# Reading a nanobody interface on a DUF1653 protein

The target is a DUF1653 domain-containing protein from unclassified Acidobacteriota; the sequence here may be one domain of it.

Target sequence: MAVKKILLGQVWRKDNTNDTYLVTKVYNEVFSTFAMLRKTQGEEVLRVKVEKQGDLSFLRGFTYTQDEQQSF

Starting nanobody (VHH): QVQLVESGGGLVQAGGSLRLSCAASGFTSIILIMGWYRQAPGKQRELVAAIFSDGATVYADFVEGRFTISRGNAKNTVYLQMNSLSVEDTAVYYCATLARDRGGRTYSYWGQGTQVTVSS

Backbone model:
């Protein structure tokens, strides 16, 4: 599910699992934007490229778990 | 059955301090994250600070070291100490939790919000 913008504090579920991750940082590189995701139960940290779909953004392999509202 | 009760909001002068409290009750599930979000009129709701069950913390960049999230000794209470407040911190502050039920699914729960108003 795409969202208006990838934001700190959003919770995303890894597809085909019950594992959820909190967005802890969003940063830009020259040609790309990345999100750092921390597993909500455990210590795993992932670096995931932010993908664009028109005016919307998403994290490939993850599904947004909160409602359609931006901040949550 | 699940309840999040915020307190500690109010009117404060710029440069002042407030301490927000949130008590969570009625959970039969594992609380994974407790946190504070805020929303000002016309703006998107945004994370202020979060604390994981293992004590790790996350802060938004705008916090700039002024706020501290902490968890109460007994469990399902979270605090936000807010120092050096400015007018730009004026917002409704929401306590939120992410919890996992016995079936392994995660749910977000939200408080009703507490108003923080910073006057210049």

The target's site combines strand residues (G9, V11, T20, L22, T24, R38, K39) with loop residues (L8, N18, T40, Q41, E43, Q66, Q70, S71, F72). Numbering is sequential along each chain, with no antibody scheme.

Every structure and outcome here comes from computationally predicting and scoring the interface, with nothing measured. Each variant makes swaps in the parent, the best binder so far. Residues belong to the binder unless marked as the target's.

## F to N at position 52

Problem: What happens when this aromatic CDR2 residue becomes a small amide?

Solution: The variant ranks far lower and is dropped. F52 rests against target L22, R38 and T40, whereas N52 cannot be placed reliably. The ring probably supplies a broad nonpolar surface that asparagine lacks.

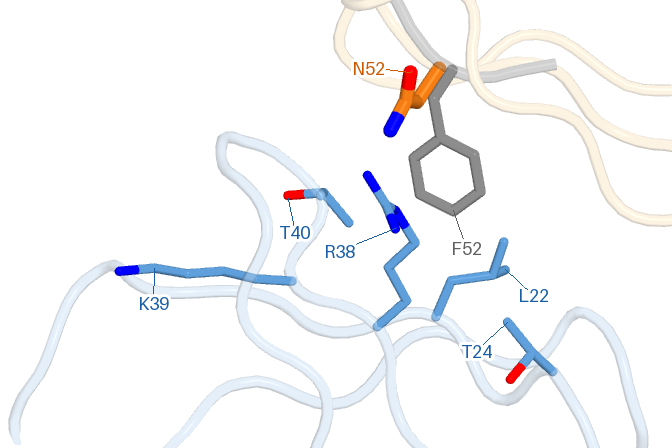
F to N at position 52, with the old side chain gray, the new one orange, and target L22, R38 and T40 blue. Here and below, any dashes link polar atoms that lie close in one sampled model; the text counts only contacts that most of the models share.

## I to H at position 33, L to Y at position 98

Problem: How do polar rings compare with aliphatic side chains in CDR1 and CDR3?

Solution: They are inferior by the score, so the parent stays. H33 only grazes target L22 and T40, which I33 packs against. Y98 keeps leucine's contact with target V11 but loses T40. The binder shifts, bringing Y109 against target Q70. Looser packing may be responsible, though neither swap is isolated.

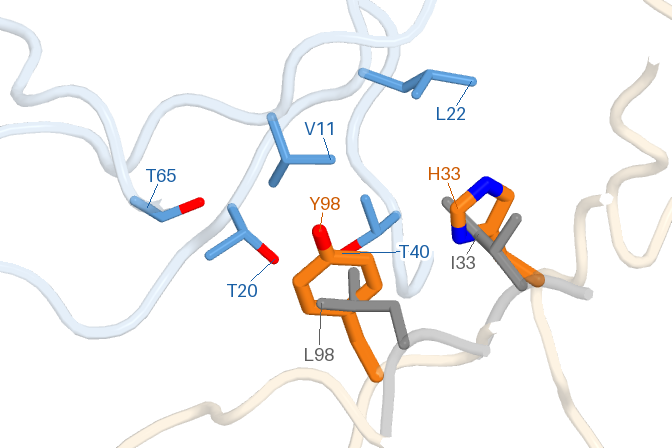
L to Y at position 98 and I to H at 33, with target V11, L22 and T40.

## V to L at position 58, G to T at position 103

Problem: Does a little extra bulk in CDR2 and CDR3 matter?

Solution: The ranking hardly moves, and the parent is retained. L58 keeps valine's contact with target T24 and adds target L8, to no evident benefit. Position 103 only brushes target N18 with either residue.

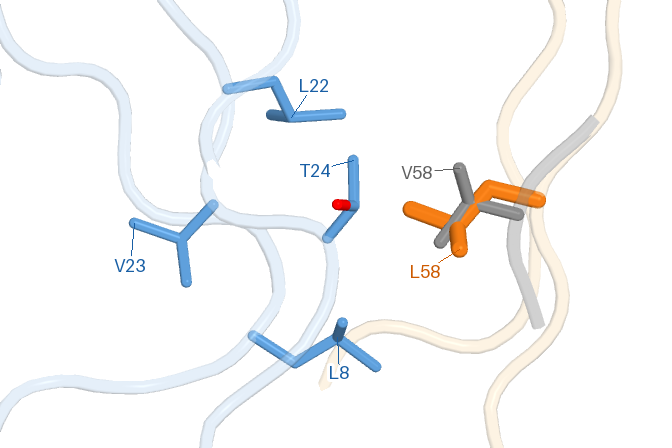
V to L at position 58, with target L8 and T24.

## A to D at position 56

Problem: What does a negative charge do at this CDR2 position?

Solution: It is predicted to be tolerated, ranking about level, and is not kept. A56 scarcely reaches target R38, while D56 forms a salt bridge with it. The cost of stripping water from the charges may cancel their attraction.

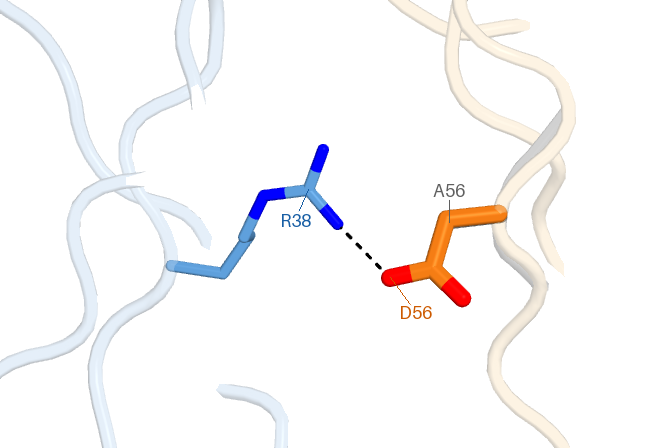
A to D at position 56, with target R38.

## S to Y at position 29, I to P at 30, S to D at 53, A to D at 56

Problem: What if that aspartate comes with further CDR1 and CDR2 swaps?

Solution: The score is essentially unchanged, leaving the parent in place. D56 packs against target R38 and pairs with its charge. Positions 29 and 53 make no lasting contact either way, and P30 loses a faint touch on target Q41. As the binder shifts, F52 leaves target T40 and R100 loses its hydrogen bond to target N18, perhaps offsetting any gain.

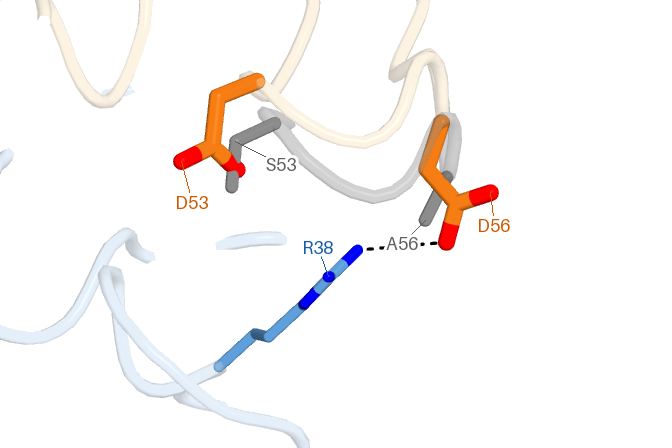
A to D at position 56 and S to D at 53, with target R38.

## R to S at position 100, R to E at position 105

Problem: How does CDR3 fare without these two arginines?

Solution: The variant is predicted to bind better and becomes the parent. The contacts do not explain why: S100 gives up arginine's hydrogen bonds to target Q41 and the target N18 backbone, and position 105 has no steady partner before or after. Reduced positive charge might help, but neither swap can take sole credit.

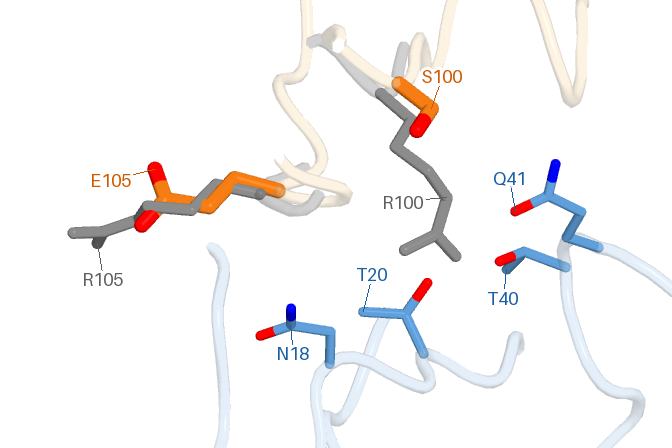
R to S at position 100 and R to E at 105, with target N18 and Q41.

## L to I at position 32, F to W at 52, Y to W at 59, G to P at 104

Problem: What follows from a CDR1 isomer, larger CDR2 rings and a CDR3 proline?

Solution: The set is predicted to be severely damaging and is discarded. I32 adds target T40 to its contact with Q41, P104 settles against target N18, and S100 hydrogen-bonds to target Q41. W52 trades packing on target T40 for a backbone hydrogen bond, while position 59 still skims target L8. These contacts leave the drop unexplained.

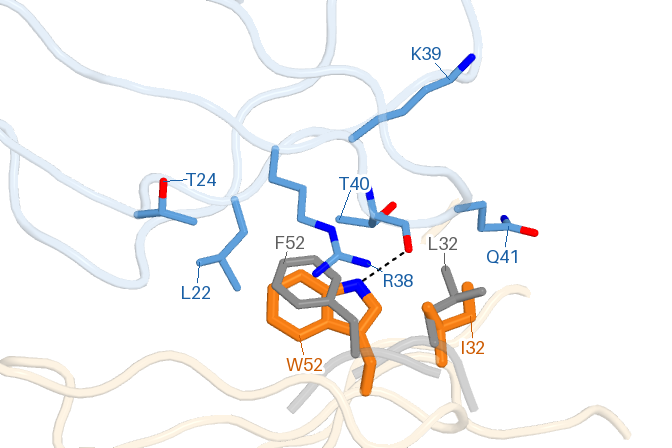
F to W at position 52 and L to I at 32, with target L22, R38, T40 and Q41.

## A to V at position 56

Problem: How does a branched nonpolar side chain fare at this CDR2 position?

Solution: It ranks higher and is carried forward. V56 packs against target R38, which alanine hardly reaches. Since aspartate makes little difference here, the benefit plausibly comes from covering arginine's hydrocarbon stem without burying another charge.

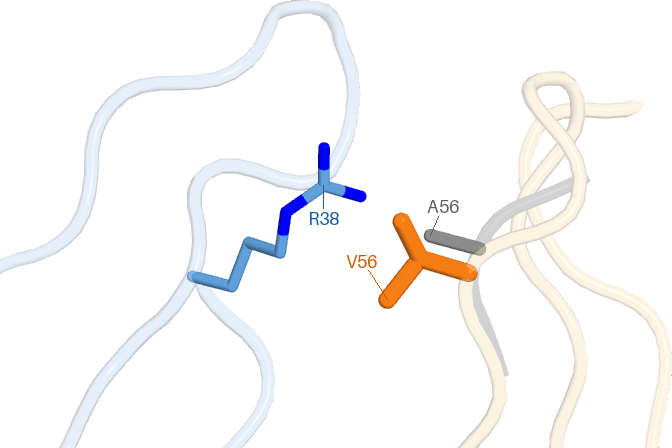
A to V at position 56, with target R38.

## L to V at position 32, T to V at 97, S to R at 100, T to N at 106

Problem: What happens when arginine returns alongside other CDR1 and CDR3 swaps?

Solution: This variant is superior by the score and takes over as parent. R100 regains hydrogen bonds to the target's N18 backbone and Q41, also packing against the latter. N106 turns a marginal contact with target T20 into a hydrogen bond. V32 keeps target Q41 but loses T40, and position 97 has no steady contact. The added hydrogen bonds may explain the gain, though no swap is isolated.

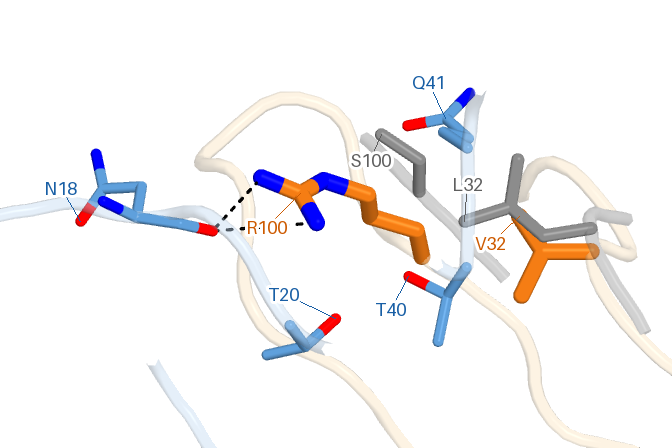
S to R at position 100 and L to V at 32, with target N18, T40 and Q41.

## V to Y at position 32, R to L at position 100

Problem: What is the effect of a CDR1 aromatic paired with a CDR3 leucine?

Solution: Predicted binding is much worse, and the parent stands. Y32 adds target T40, but L100 loses both of arginine's hydrogen bonds and only grazes target Q41. F52 also leaves target T24. The missing polar contacts are a possible cause.

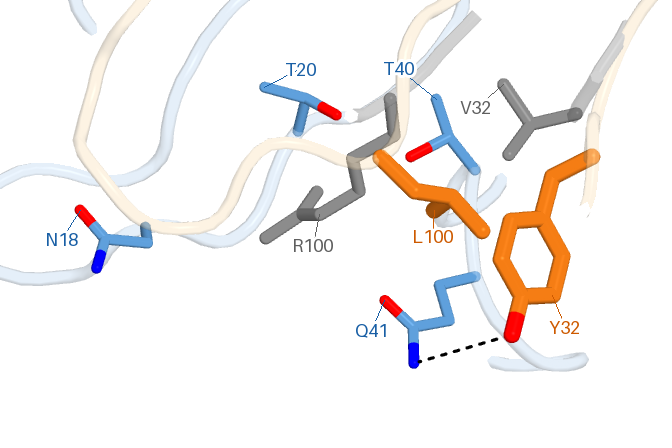
R to L at position 100 and V to Y at 32, with target N18, T40 and Q41.

## V to L at position 32, M to W at 34, Y to W at 59, A to N at 96

Problem: How does the binder respond to larger residues in all three CDRs?

Solution: It ranks lower, so none is kept. N96 loses alanine's packing against target F72, and W34 loses methionine's light touch there. L32 regains target T40, and position 59 stays marginal. The binder shifts, gaining contacts with target G9 and T20 while F52 trades target T24 for T40. Disturbed packing around target F72 may outweigh those gains.

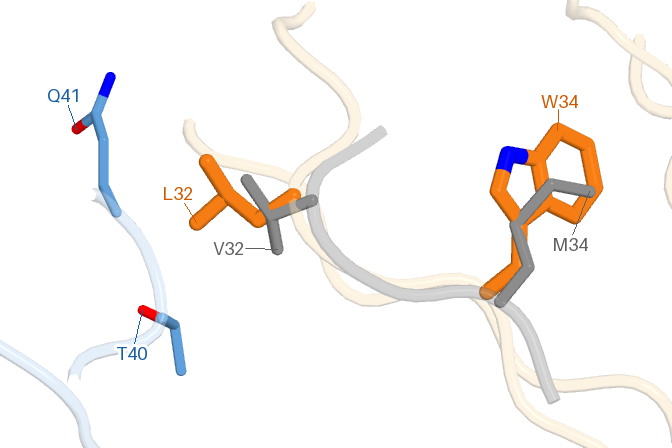
V to L at position 32 and M to W at 34, with target T40 and Q41.

## S to N at position 108

Problem: Does exchanging a hydroxyl for an amide matter here in CDR3?

Solution: The swap is predicted to be damaging and is set aside. Both residues hydrogen-bond to the backbone of target F72, and N108 also packs against that residue, so the contacts offer no clear reason.

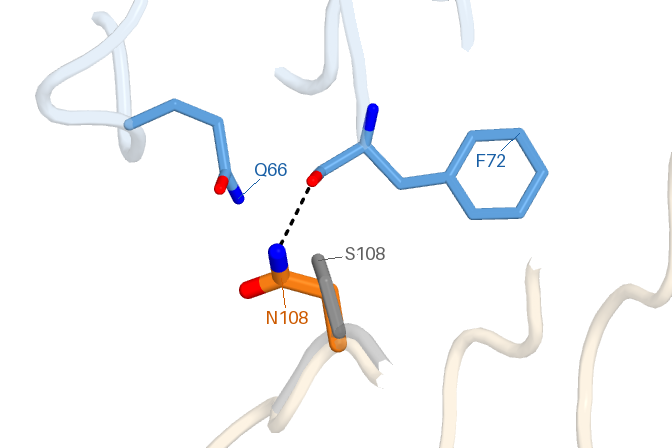
S to N at position 108, with target Q66 and F72.

## M to F at position 34, V to W at 97, L to H at 98, S to W at 108

Problem: What do four new rings in CDR1 and CDR3 do?

Solution: The variant is far inferior by the score and is dropped. H98 leaves target F72 for V11, T20 and T40, while W108 exchanges the hydrogen bond to target F72 for contacts with target V11, T65 and Q66. F34 and W97 find no steady partner. The binder moves, gaining some contacts but losing F52 and V58 packing on target T24 and the N106 bond to target T20. Added bulk may force this rearrangement.

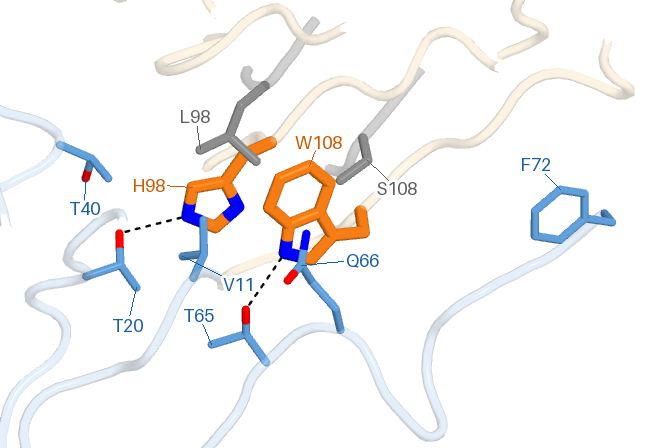
S to W at position 108 and L to H at 98, with target V11, T20, T65 and F72.

## V to A at position 56, V to T at 97, E to R at 105, N to T at 106

Problem: What if these CDR2 and CDR3 positions revert to their starting residues?

Solution: The design ranks much lower, and the parent remains. A56 nearly loses target R38, and T106 touches target T20 without a hydrogen bond. T97 brushes target F72, while position 105 still lacks a partner. Elsewhere, F52 leaves target T24 and R100 loses its bond to target Q41. Several losses probably add up.

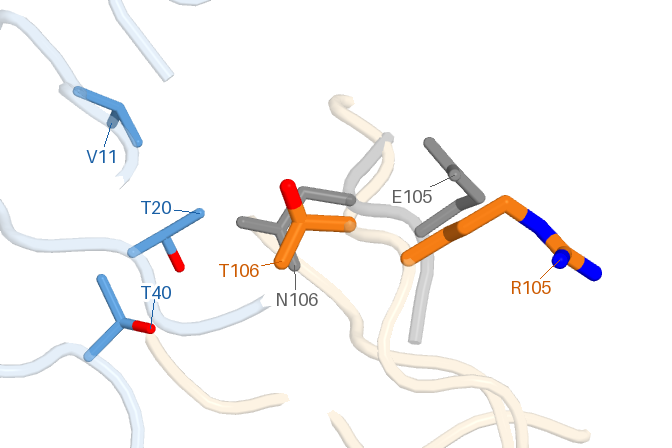
N to T at position 106 and E to R at 105, with target V11, T20 and T40.

## V to A at position 32, I to L at 33, L to N at 98, R to W at 100

Problem: How does this reshaping of CDR1 and CDR3 compare?

Solution: It is predicted to bind far worse and is not adopted. L33 and N98 both lose target F72, with N98 bonding to target T20 instead. W100 lies against target Q41 without arginine's hydrogen bonds, and A32 adds target T40. The binder shifts, and new packing elsewhere apparently cannot compensate.

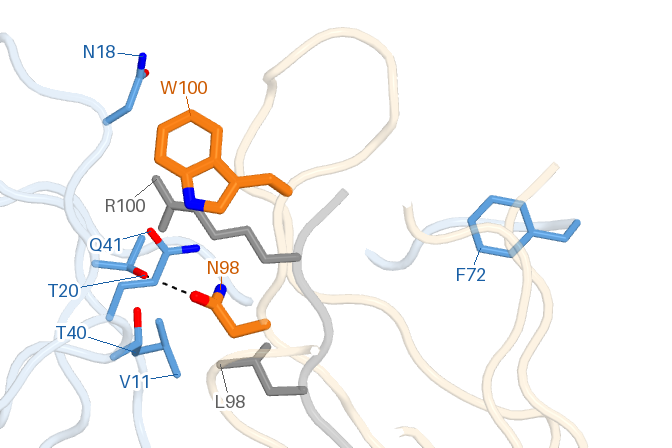
R to W at position 100 and L to N at 98, with target N18, T20, Q41 and F72.

## A to S at position 50, G to A at position 104

Problem: What comes of adding a hydroxyl in CDR2 and a methyl in CDR3?

Solution: The pair ranks far below the parent and is rejected. Position 50 moves its faint contact from target F72 to L22, and A104 just reaches target N18. Such small changes do not explain the result, though a buried hydroxyl or lost glycine flexibility could contribute.

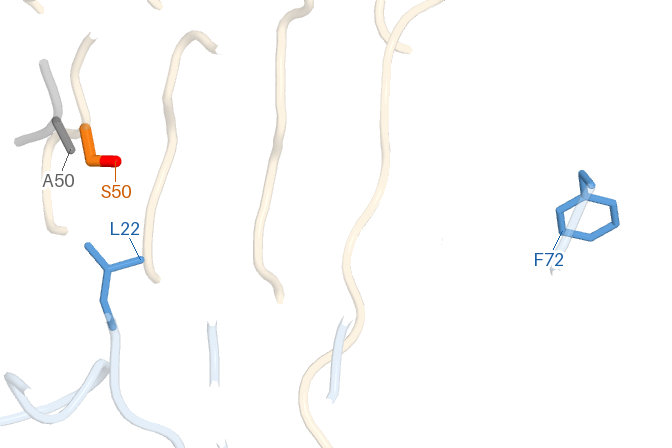
A to S at position 50, with target L22 and F72.

## D to N at position 54, R to Y at position 100

Problem: What happens when CDR2 and CDR3 each lose a charge?

Solution: The variant is inferior by the score, so the parent holds. N54 replaces a likely repulsion from target E43 with a hydrogen bond, but sacrifices the salt bridge to target R38. Y100 still packs against target Q41 but loses arginine's hydrogen bonds. Either loss could be responsible.

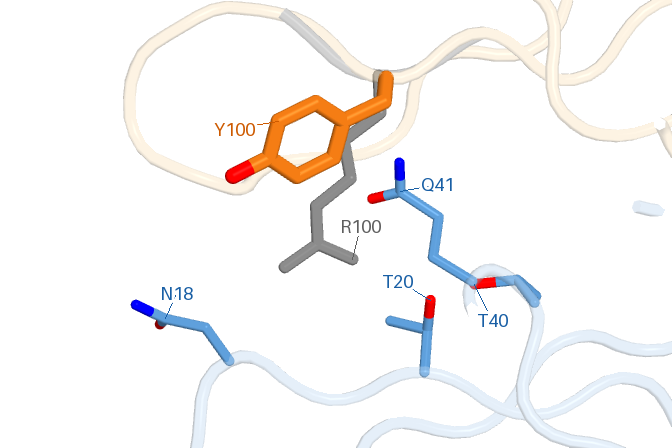
R to Y at position 100, with target N18 and Q41.

## L to N at position 98

Problem: How does this CDR3 swap fare alone?

Solution: Predicted binding worsens, and leucine stays. N98 still packs against target F72 and adds a hydrogen bond to its backbone, while F52 and N106 gain packing on target T40 and T20, respectively. The extra contacts do not account for the decline; burying a polar amide may cost more than they return.

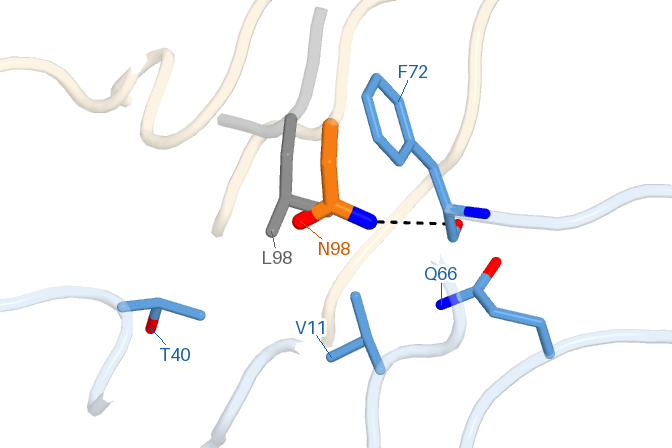
L to N at position 98, with target V11, T40 and F72.

## The resulting design

Best design overall: QVQLVESGGGLVQAGGSLRLSCAASGFTSIIVIMGWYRQAPGKQRELVAAIFSDGVTVYADFVEGRFTISRGNAKNTVYLQMNSLSVEDTAVYYCAVLARDRGGENYSYWGQGTQVTVSS

It ranks far higher than the start and has a confidently predicted interface. It carries L to V at position 32, A to V at 56, T to V at 97, R to E at 105 and T to N at 106.

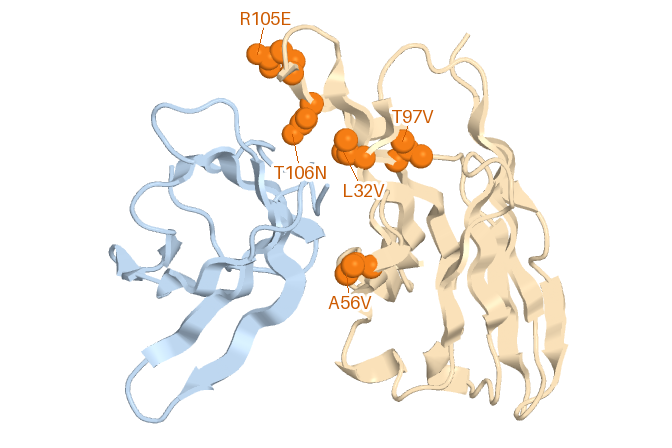
The whole final complex, with the target pale blue, the binder pale orange and side chains that differ from the start as orange spheres.

## What this target wants from a binder

The predictions favor a nonpolar center: F52 against target L22, T24 and R38, I33 against target L22, T40 and F72, and A96 and L98 against target F72. Beside the D54 salt bridge to target R38, they prefer valine at position 56 to alanine or a second acid. Single swaps give the firmest support to F52, V56, L98 and S108.

Around that center, the favored design hydrogen-bonds through R100 to target N18 and Q41, N106 to target T20, and S108 to the target F72 backbone. Support for R100, N106 and E105 comes only from combined swaps, and one improved variant lacks R100. Framework residues Y37, Q44, R45, L47 and W110 complete the interface around target L8, G9 and Q70 through F72.

The predictions disfavor asparagine at positions 52, 98 and 108 and, less certainly, several bulky additions at once or replacement of G104. An extra hydrogen bond or salt bridge does not by itself mean better predicted binding.